Mutating an antibody Fv against Pseudomonas prophage PssSM-01

The target, Prophage PssSM-01 from Pseudomonas (possibly a single domain of it): MSKITIKLELDELQAQHYLLWLTSQYEVTMADIWYSDRYRNVPSGQRAPKVLEDLPYLAGICKTRSELKKQLVVTAAEHVQ

The starting Fv, numbered sequentially along each chain: VH: EVQLQQSGPELVKPGASVKMSCKASGYTFTDHFMHWVKQKPGQGLEWIGFINPKKDSTKYNEKFKGKATLTSDKSSSTAYMELSSLTSKDSAVYYCARALYGSYAMAYWGQGTTLTVSS VL: DVLMTQTPLSLPVSLGDQASISCRSSQSVTTEDLKTFFEWYLQKPGQSPKLLIYKVSDRYSGVPDRFSGSGSGTDFTLKISRVEAEDLGVYYCFQSFHDPPTFGGGTKLEIK

Predicted starting complex, target first:
């Protein structure tokens, strides 16, 4: 499977707000489907991986979140905000 | 202001059924799951299930399958729970609760409906 | 079912004391990326339960900052930095990660 590399320059505020927004989208989607008919019979420890397989855009969100965290010096103060 | 108004207390005999209601106001009824929770006198809390009013889909704690039936009426913004084949073990306070958007955190609770099953 | 074990069962305190309540689950109820399946509730005498903390550590609207939640995996803690009379009641933890969702057995916070 081919990979696409994107190089972006964001200022720190843009990166912080985008990370928060992506996190919210991931959490909302997971809550919406967690006990749906499609996923409720998947063992809980396997459920998130199954969702990421079925919805590739969520896998993209996870990778983007991970990279944003890595490039930002994330602190406890940001988690409080 | 979000409000959940539950129906009044019920006193019933063993073997009967009861249907209690939870009328929602202050939000779009179909946008949120409605949860139901049981609390026996002087005891802790037990999750029964939820209904998604948009899809009329339900999820039950296996312990309550066959005991509880969850329904809703979109036109009146009301959720219902029917309990069947009542025994003294069903005597409890029953709460409806609405979760926050995008989670199962139950932020809004009704006042509770007391069910007493006595012979 | 996931067992949620709260300690202590009863916590007598003097007003102004710090209080700490533990909740331990029989299986992990969080992942590295998901904390949305764990909450704390308070039930005051004669009242319905009220949401206190969600996402392990986020205070619900109107909850004083003397309340804090922490933990991950199987071990969770609720702390009250300075207990006030309005904090008295029974505290419950709750998980919805595993089917069925389950509550802890409760911790009663009461005045000595």

All structures and changes in binding described here were predicted by computation, and none was observed experimentally.

1. With light-chain T31E engineered into the starting Fv, the target was predicted to find it a tighter partner. Thr31, in CDR-L1, had made no steady contact with the target, whereas the longer glutamate just reached target Ser44, Gly45 and Ala48. The extra reach may have helped, although such glancing contacts did not fully explain the gain. This variant became the working design.

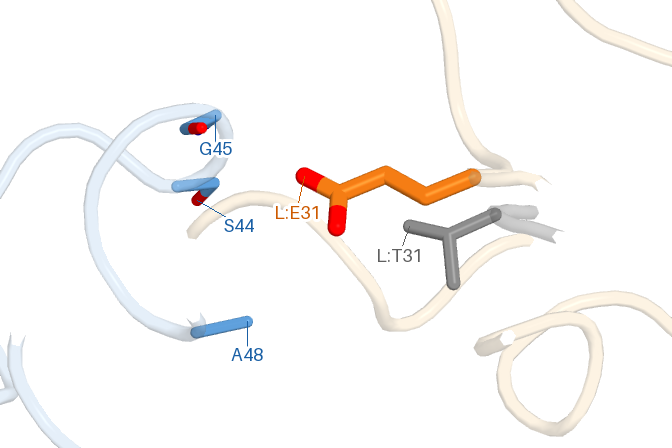
Light-chain T31E is shown near target Ser44, Gly45 and Ala48, with the old side chain in gray, the new one in orange and target residues in blue. Throughout, dashed lines are the polar contacts of just the one model drawn; some don't hold up in repeat predictions, and the text doesn't count them.

2. Under heavy-chain Y104F, computed affinity for the target fell sharply. Tyr104, in CDR-H3, had hydrogen-bonded to the backbone of target Ala31 and rested against Ala31 and Tyr35. With phenylalanine there, the Fv could not be placed reliably on the target. The two side chains differ only by a hydroxyl group, which suggested that the hydrogen bond was an important anchor. The mutation was discarded.

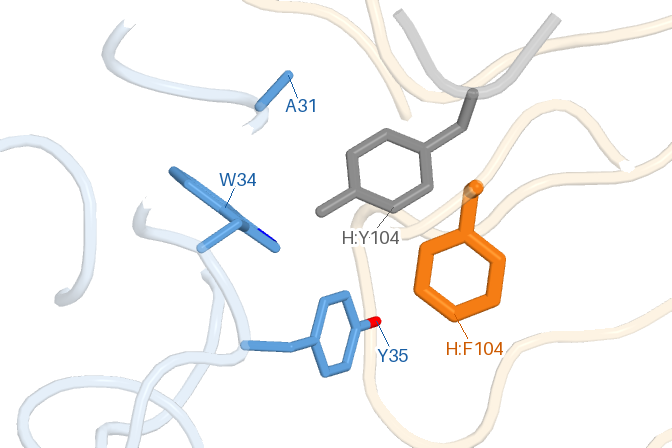
Heavy-chain Y104F is shown with target Ala31, Trp34 and Tyr35.

3. The affinity of the light-chain H98T variant was estimated to be close to that of the working design. His98, in CDR-L3, had lain against target Ser44 and hydrogen-bonded to it, while its backbone bonded to target Tyr35. Threonine kept only the hydrogen bond to Ser44. A small polar side chain therefore seemed sufficient here, but it offered no advantage, and histidine was retained.

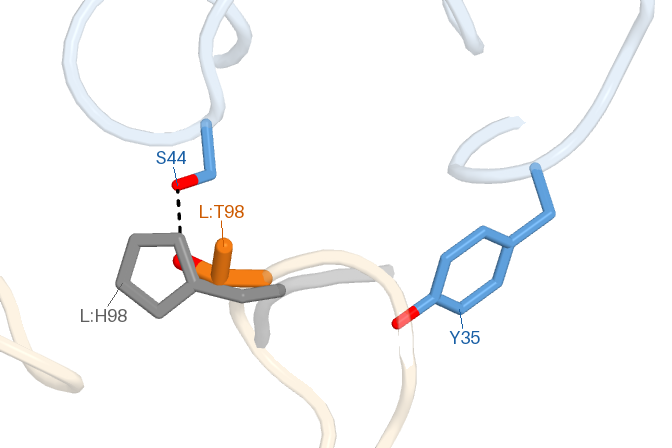
Light-chain H98T is shown with target Tyr35 and Ser44.

4. In the light-chain F97K variant, the modelled hold on the target was much weaker. Phe97, in CDR-L3, had fitted against target Trp34, Ser44 and Gly45, with backbone hydrogen bonds to Trp34 and Ser44. The lysine variant gave no dependable binding arrangement. A flexible, charged side chain was probably a poor substitute for a flat ring beside the tryptophan, and Phe97 stayed.

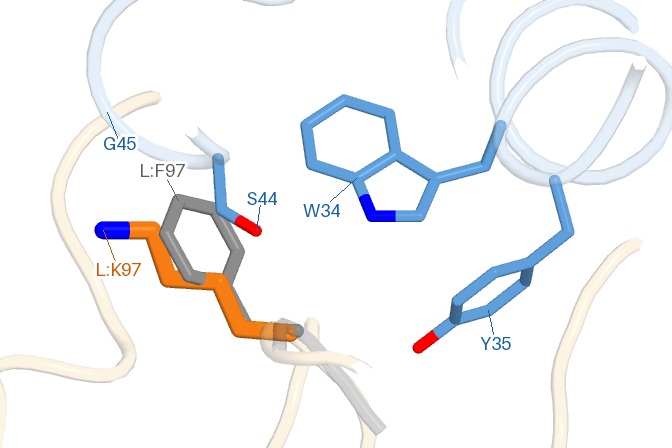
Light-chain F97K is shown with target Trp34, Tyr35, Ser44 and Gly45, with the variant superimposed on the earlier design's pose.

5. In terms of predicted binding, heavy-chain Y104N made the Fv far inferior to the working design. Asparagine still touched target Tyr35, but it lost both the hydrogen bond and the packing that tyrosine had made with target Ala31. Light-chain Phe97 also lost contact with target Gly45. Although asparagine can donate a hydrogen bond, it was presumably too short to deliver one to the same place. The variant was set aside.

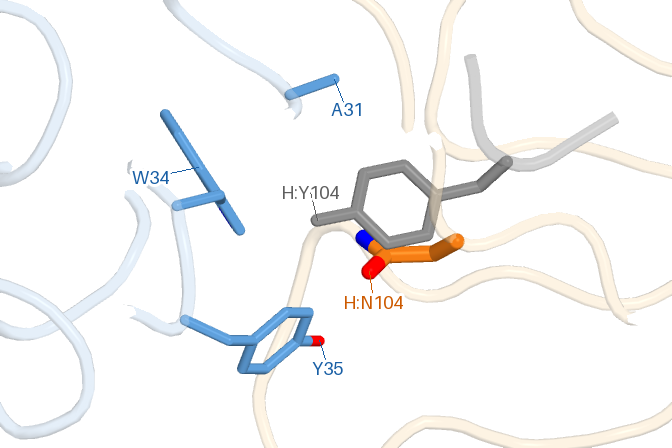
Heavy-chain Y104N is shown with target Ala31, Trp34 and Tyr35.

6. Light-chain F37I was likely, relative to the working design, to be highly detrimental to binding. Phe37, in CDR-L1, had lain against target Trp34, and with isoleucine in its place the position of the Fv became uncertain. Hydrophobicity alone was apparently not enough, perhaps because a shorter, branched side chain could not meet the tryptophan as an aromatic ring did. Phenylalanine was kept.

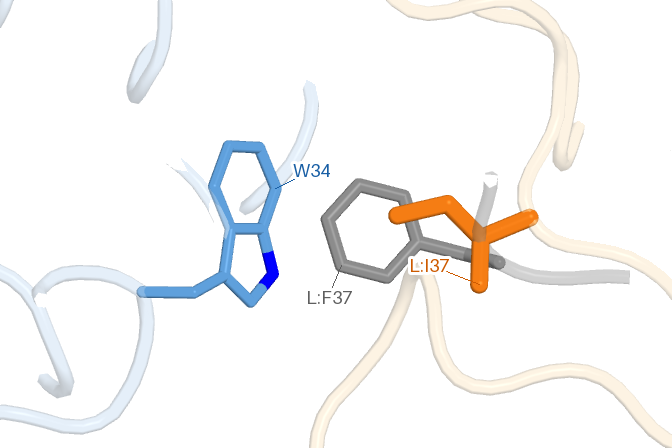
Light-chain F37I is shown with target Trp34, with the variant superimposed on the earlier design's pose.

7. When heavy-chain Y104F and light-chain L34M were introduced together, the target was expected to find the Fv a much looser partner. Leu34, in CDR-L1, had occupied a hydrophobic patch formed by target Tyr26, Met30 and Trp34, and Tyr104 had supplied the bond to target Ala31. No trustworthy complex emerged for the double variant. Since Y104F alone had behaved similarly, the result showed only that methionine did not rescue it. Neither mutation was adopted.

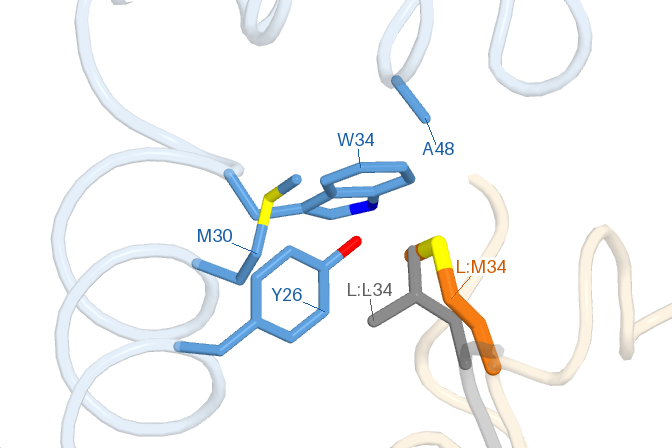
Light-chain L34M is shown with target Tyr26, Met30, Trp34 and Ala48.

8. Under heavy-chain Y104F combined with light-chain D33N, predicted affinity dropped steeply. Asp33, in CDR-L1, had formed a salt bridge with target Arg65, which neutral asparagine cannot reproduce, and the Tyr104 hydroxyl was again missing. The binding arrangement remained unresolved. Y104F was enough to account for the loss, so the value of the Asp33 charge could not be judged. The working design was unchanged.

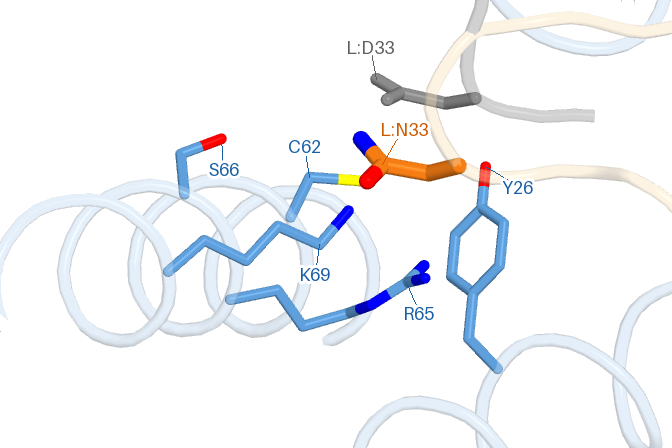
Light-chain D33N is shown with target Tyr26, Cys62, Arg65, Ser66 and Lys69.

9. The affinity of the heavy-chain K59M variant was estimated to be higher than that of the working design. Lys59, in CDR-H2, had leaned on target Tyr35 but held its positive charge close to that of target Arg40. Methionine preserved the Tyr35 contact and settled against Arg40 as well. A neutral side chain of similar length probably relieved the repulsion without sacrificing packing. K59M joined light-chain T31E in the working design.

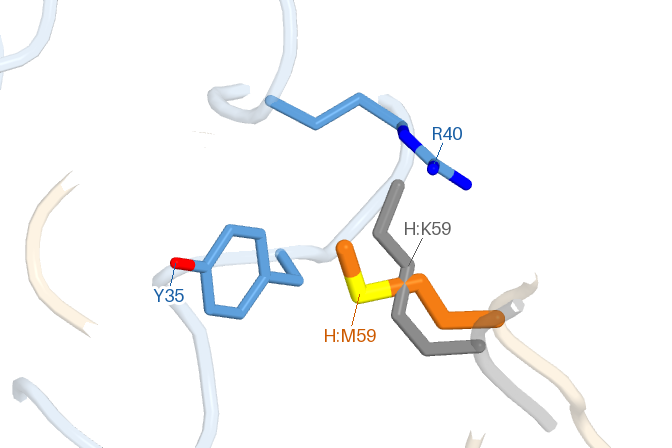
Heavy-chain K59M is shown with target Tyr35 and Arg40.

10. In the variant carrying heavy-chain Y101H and light-chain F97L, the computed hold on the target was far weaker. His101, in CDR-H3, kept the tyrosine's contact with target Val28 and added packing and a hydrogen bond with target Asp32. Leu97 kept its interactions with target Trp34 but lost those that phenylalanine had made with Ser44 and Gly45. Elsewhere, light-chain Glu32 gained contacts with target Tyr26 and Ala48, while light-chain Asp33 lost a backbone bond to target Arg65 and light-chain Pro101 left target Tyr35. Loss of the Phe97 ring was a plausible cause, given the F97K result, but neither mutation was tested alone. Both were dropped.

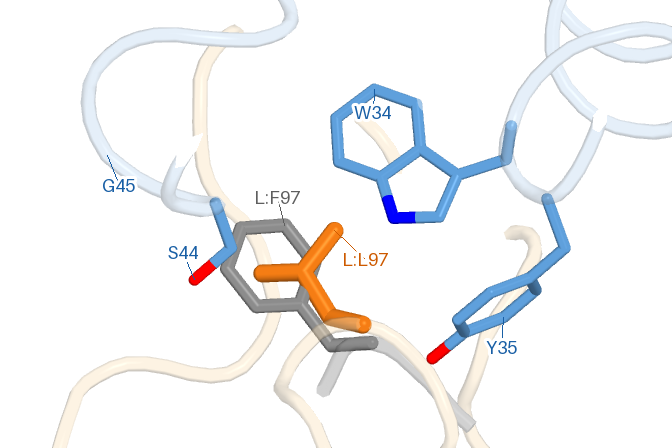
Light-chain F97L is shown with target Trp34, Tyr35, Ser44 and Gly45.

11. In terms of modelled binding, heavy-chain P53I together with light-chain D99G made the Fv superior to the working design. Position 53, in CDR-H2, made no lasting target contact as either proline or isoleucine. Asp99, in CDR-L3, had rested on target Tyr35 and formed a salt bridge with target Arg40, whereas glycine merely brushed Tyr35. Light-chain Pro101 also lost its Tyr35 contact. These losses did not explain the improvement. Removing a proline or adding a glycine may have let a loop adjust, but the credit could not be divided. Both mutations entered the working design.

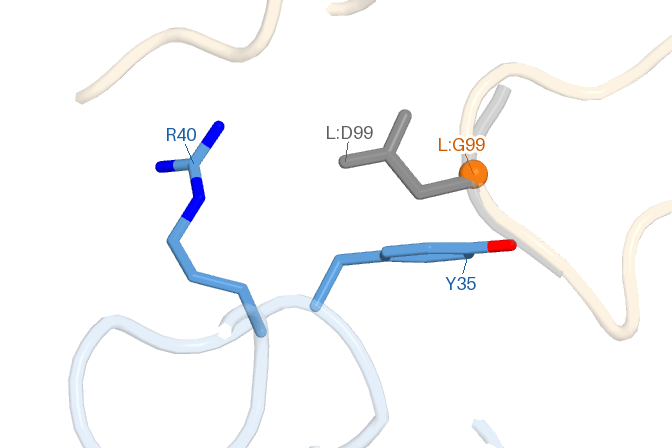
Light-chain D99G is shown with target Tyr35 and Arg40.

12. Heavy-chain G102R was likely to be detrimental to binding relative to the working design. Gly102, in CDR-H3, had skimmed target Glu27, Val28 and Ala31. Arginine only grazed target Asp32, without forming a salt bridge, and neighboring heavy-chain Tyr101 lost its contact with target Val28. The bulky side chain may have disturbed a loop that lay close to the target helix. Glycine was retained.

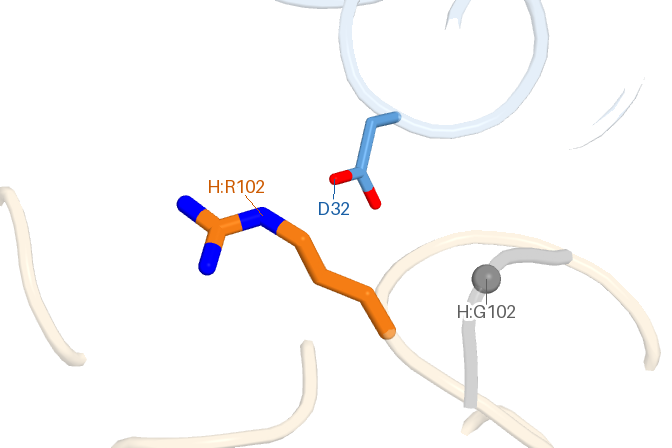
Heavy-chain G102R is shown with target Asp32, with the old binder superimposed on the new pose.

13. With light-chain K55M and S96Y engineered into the Fv, the target was predicted to find it a far looser partner. Lys55, in CDR-L2, had formed a salt bridge with target Glu27, and the backbone of Ser96, in CDR-L3, had hydrogen-bonded to target Tyr35. The variant could not be positioned with any certainty. The missing charge, crowding by the large tyrosine, or both could have been responsible. Neither mutation was carried forward.

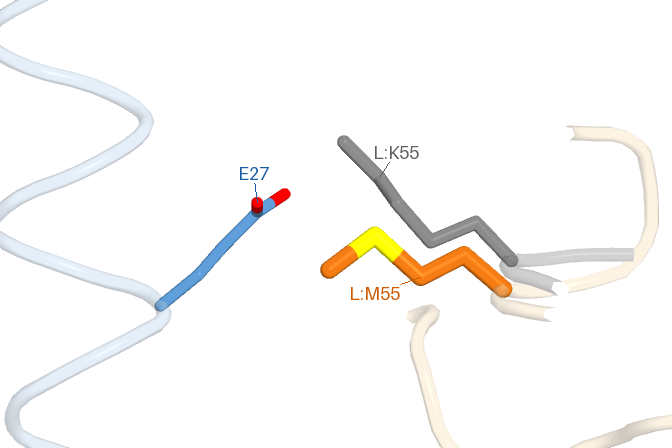
Light-chain K55M is shown with target Glu27, with the variant superimposed on the earlier design's pose.

14. Under heavy-chain Y104M, computed affinity went down. Methionine maintained contact with target Tyr35 but neither touched nor hydrogen-bonded to target Ala31. Light-chain Phe37 gained a contact with Ala31, while light-chain Thr36 lost one with target Glu27. The decline was smaller than with phenylalanine or asparagine, though those had been tried in an earlier working design. All three results were consistent with a need for tyrosine's combination of reach and hydroxyl group, and Tyr104 stayed.

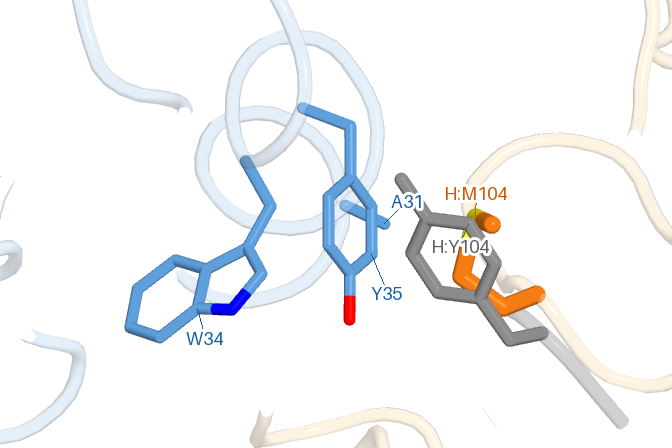
Heavy-chain Y104M is shown with target Ala31, Trp34 and Tyr35.

15. The affinity of the variant with light-chain K55M and G99S was estimated to be far lower than that of the working design. Met55 lay against target Glu27 but could not replace the salt bridge. Ser99, like glycine, scarcely met target Tyr35, and light-chain Asp33 lost its salt bridge with target Lys69. Both variants containing K55M had fared poorly, which pointed to the lysine's charge, although the mutation was never isolated. The pair was discarded.

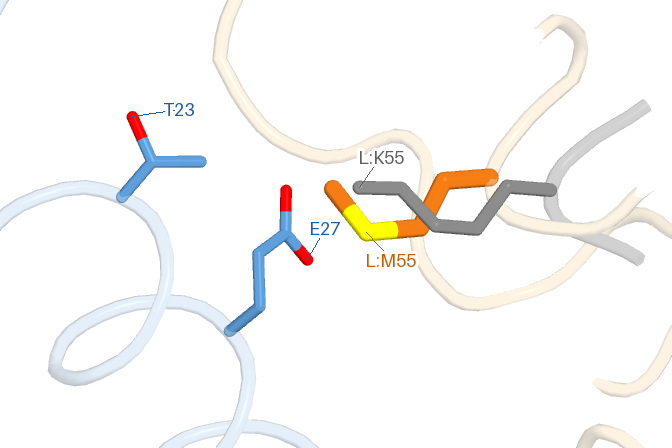
Light-chain K55M is shown with target Thr23 and Glu27.

The best design overall was variant 11, which carried heavy-chain P53I and K59M with light-chain T31E and D99G. It had a confidently modelled interface and was predicted to bind far better than the starting Fv.

The final sequence: VH: EVQLQQSGPELVKPGASVKMSCKASGYTFTDHFMHWVKQKPGQGLEWIGFINIKKDSTMYNEKFKGKATLTSDKSSSTAYMELSSLTSKDSAVYYCARALYGSYAMAYWGQGTTLTVSS VL: DVLMTQTPLSLPVSLGDQASISCRSSQSVTEEDLKTFFEWYLQKPGQSPKLLIYKVSDRYSGVPDRFSGSGSGTDFTLKISRVEAEDLGVYYCFQSFHGPPTFGGGTKLEIK

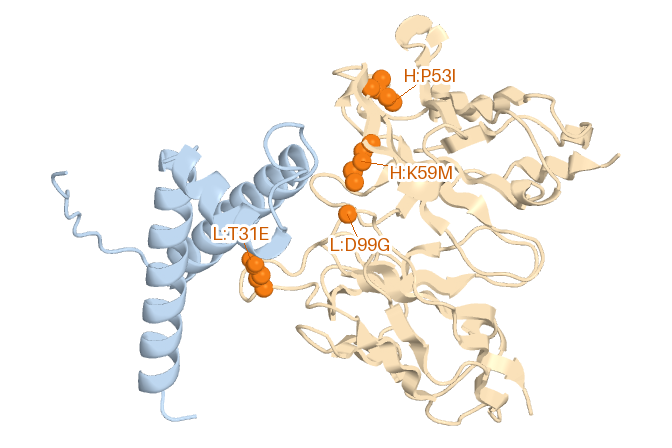
The whole final complex is shown with the target in pale blue, the binder in pale orange and the side chains that differ from the start as orange spheres.

The predictions favored a binder that enclosed target Trp34 and Tyr35 and anchored itself to the backbone of target Ala31. That anchor called for tyrosine at heavy-chain 104. Trp34 was best served by aromatic rings at light-chain 37 and 97, with light-chain Leu34 covering the adjoining hydrophobic patch. Tyr35 was held by heavy-chain Phe50, Met59 and Tyr104 and by backbone hydrogen bonds from CDR-L3. Around this core, the models preferred a neutral side chain at heavy-chain 59 near target Arg40 and glutamate at light-chain 31, and they accepted histidine or threonine at light-chain 98. Heavy-chain Ile53 and light-chain Gly99 were favored as a pair. Less directly, the results supported keeping light-chain Lys55 opposite target Glu27, while light-chain Asp33 paired with target Arg65 and Lys69 but was never tested alone. The changes to avoid, according to the predictions, were replacing heavy-chain Tyr104, removing the rings beside Trp34, placing positive charge near Arg40, and putting a bulky residue such as arginine at heavy-chain 102.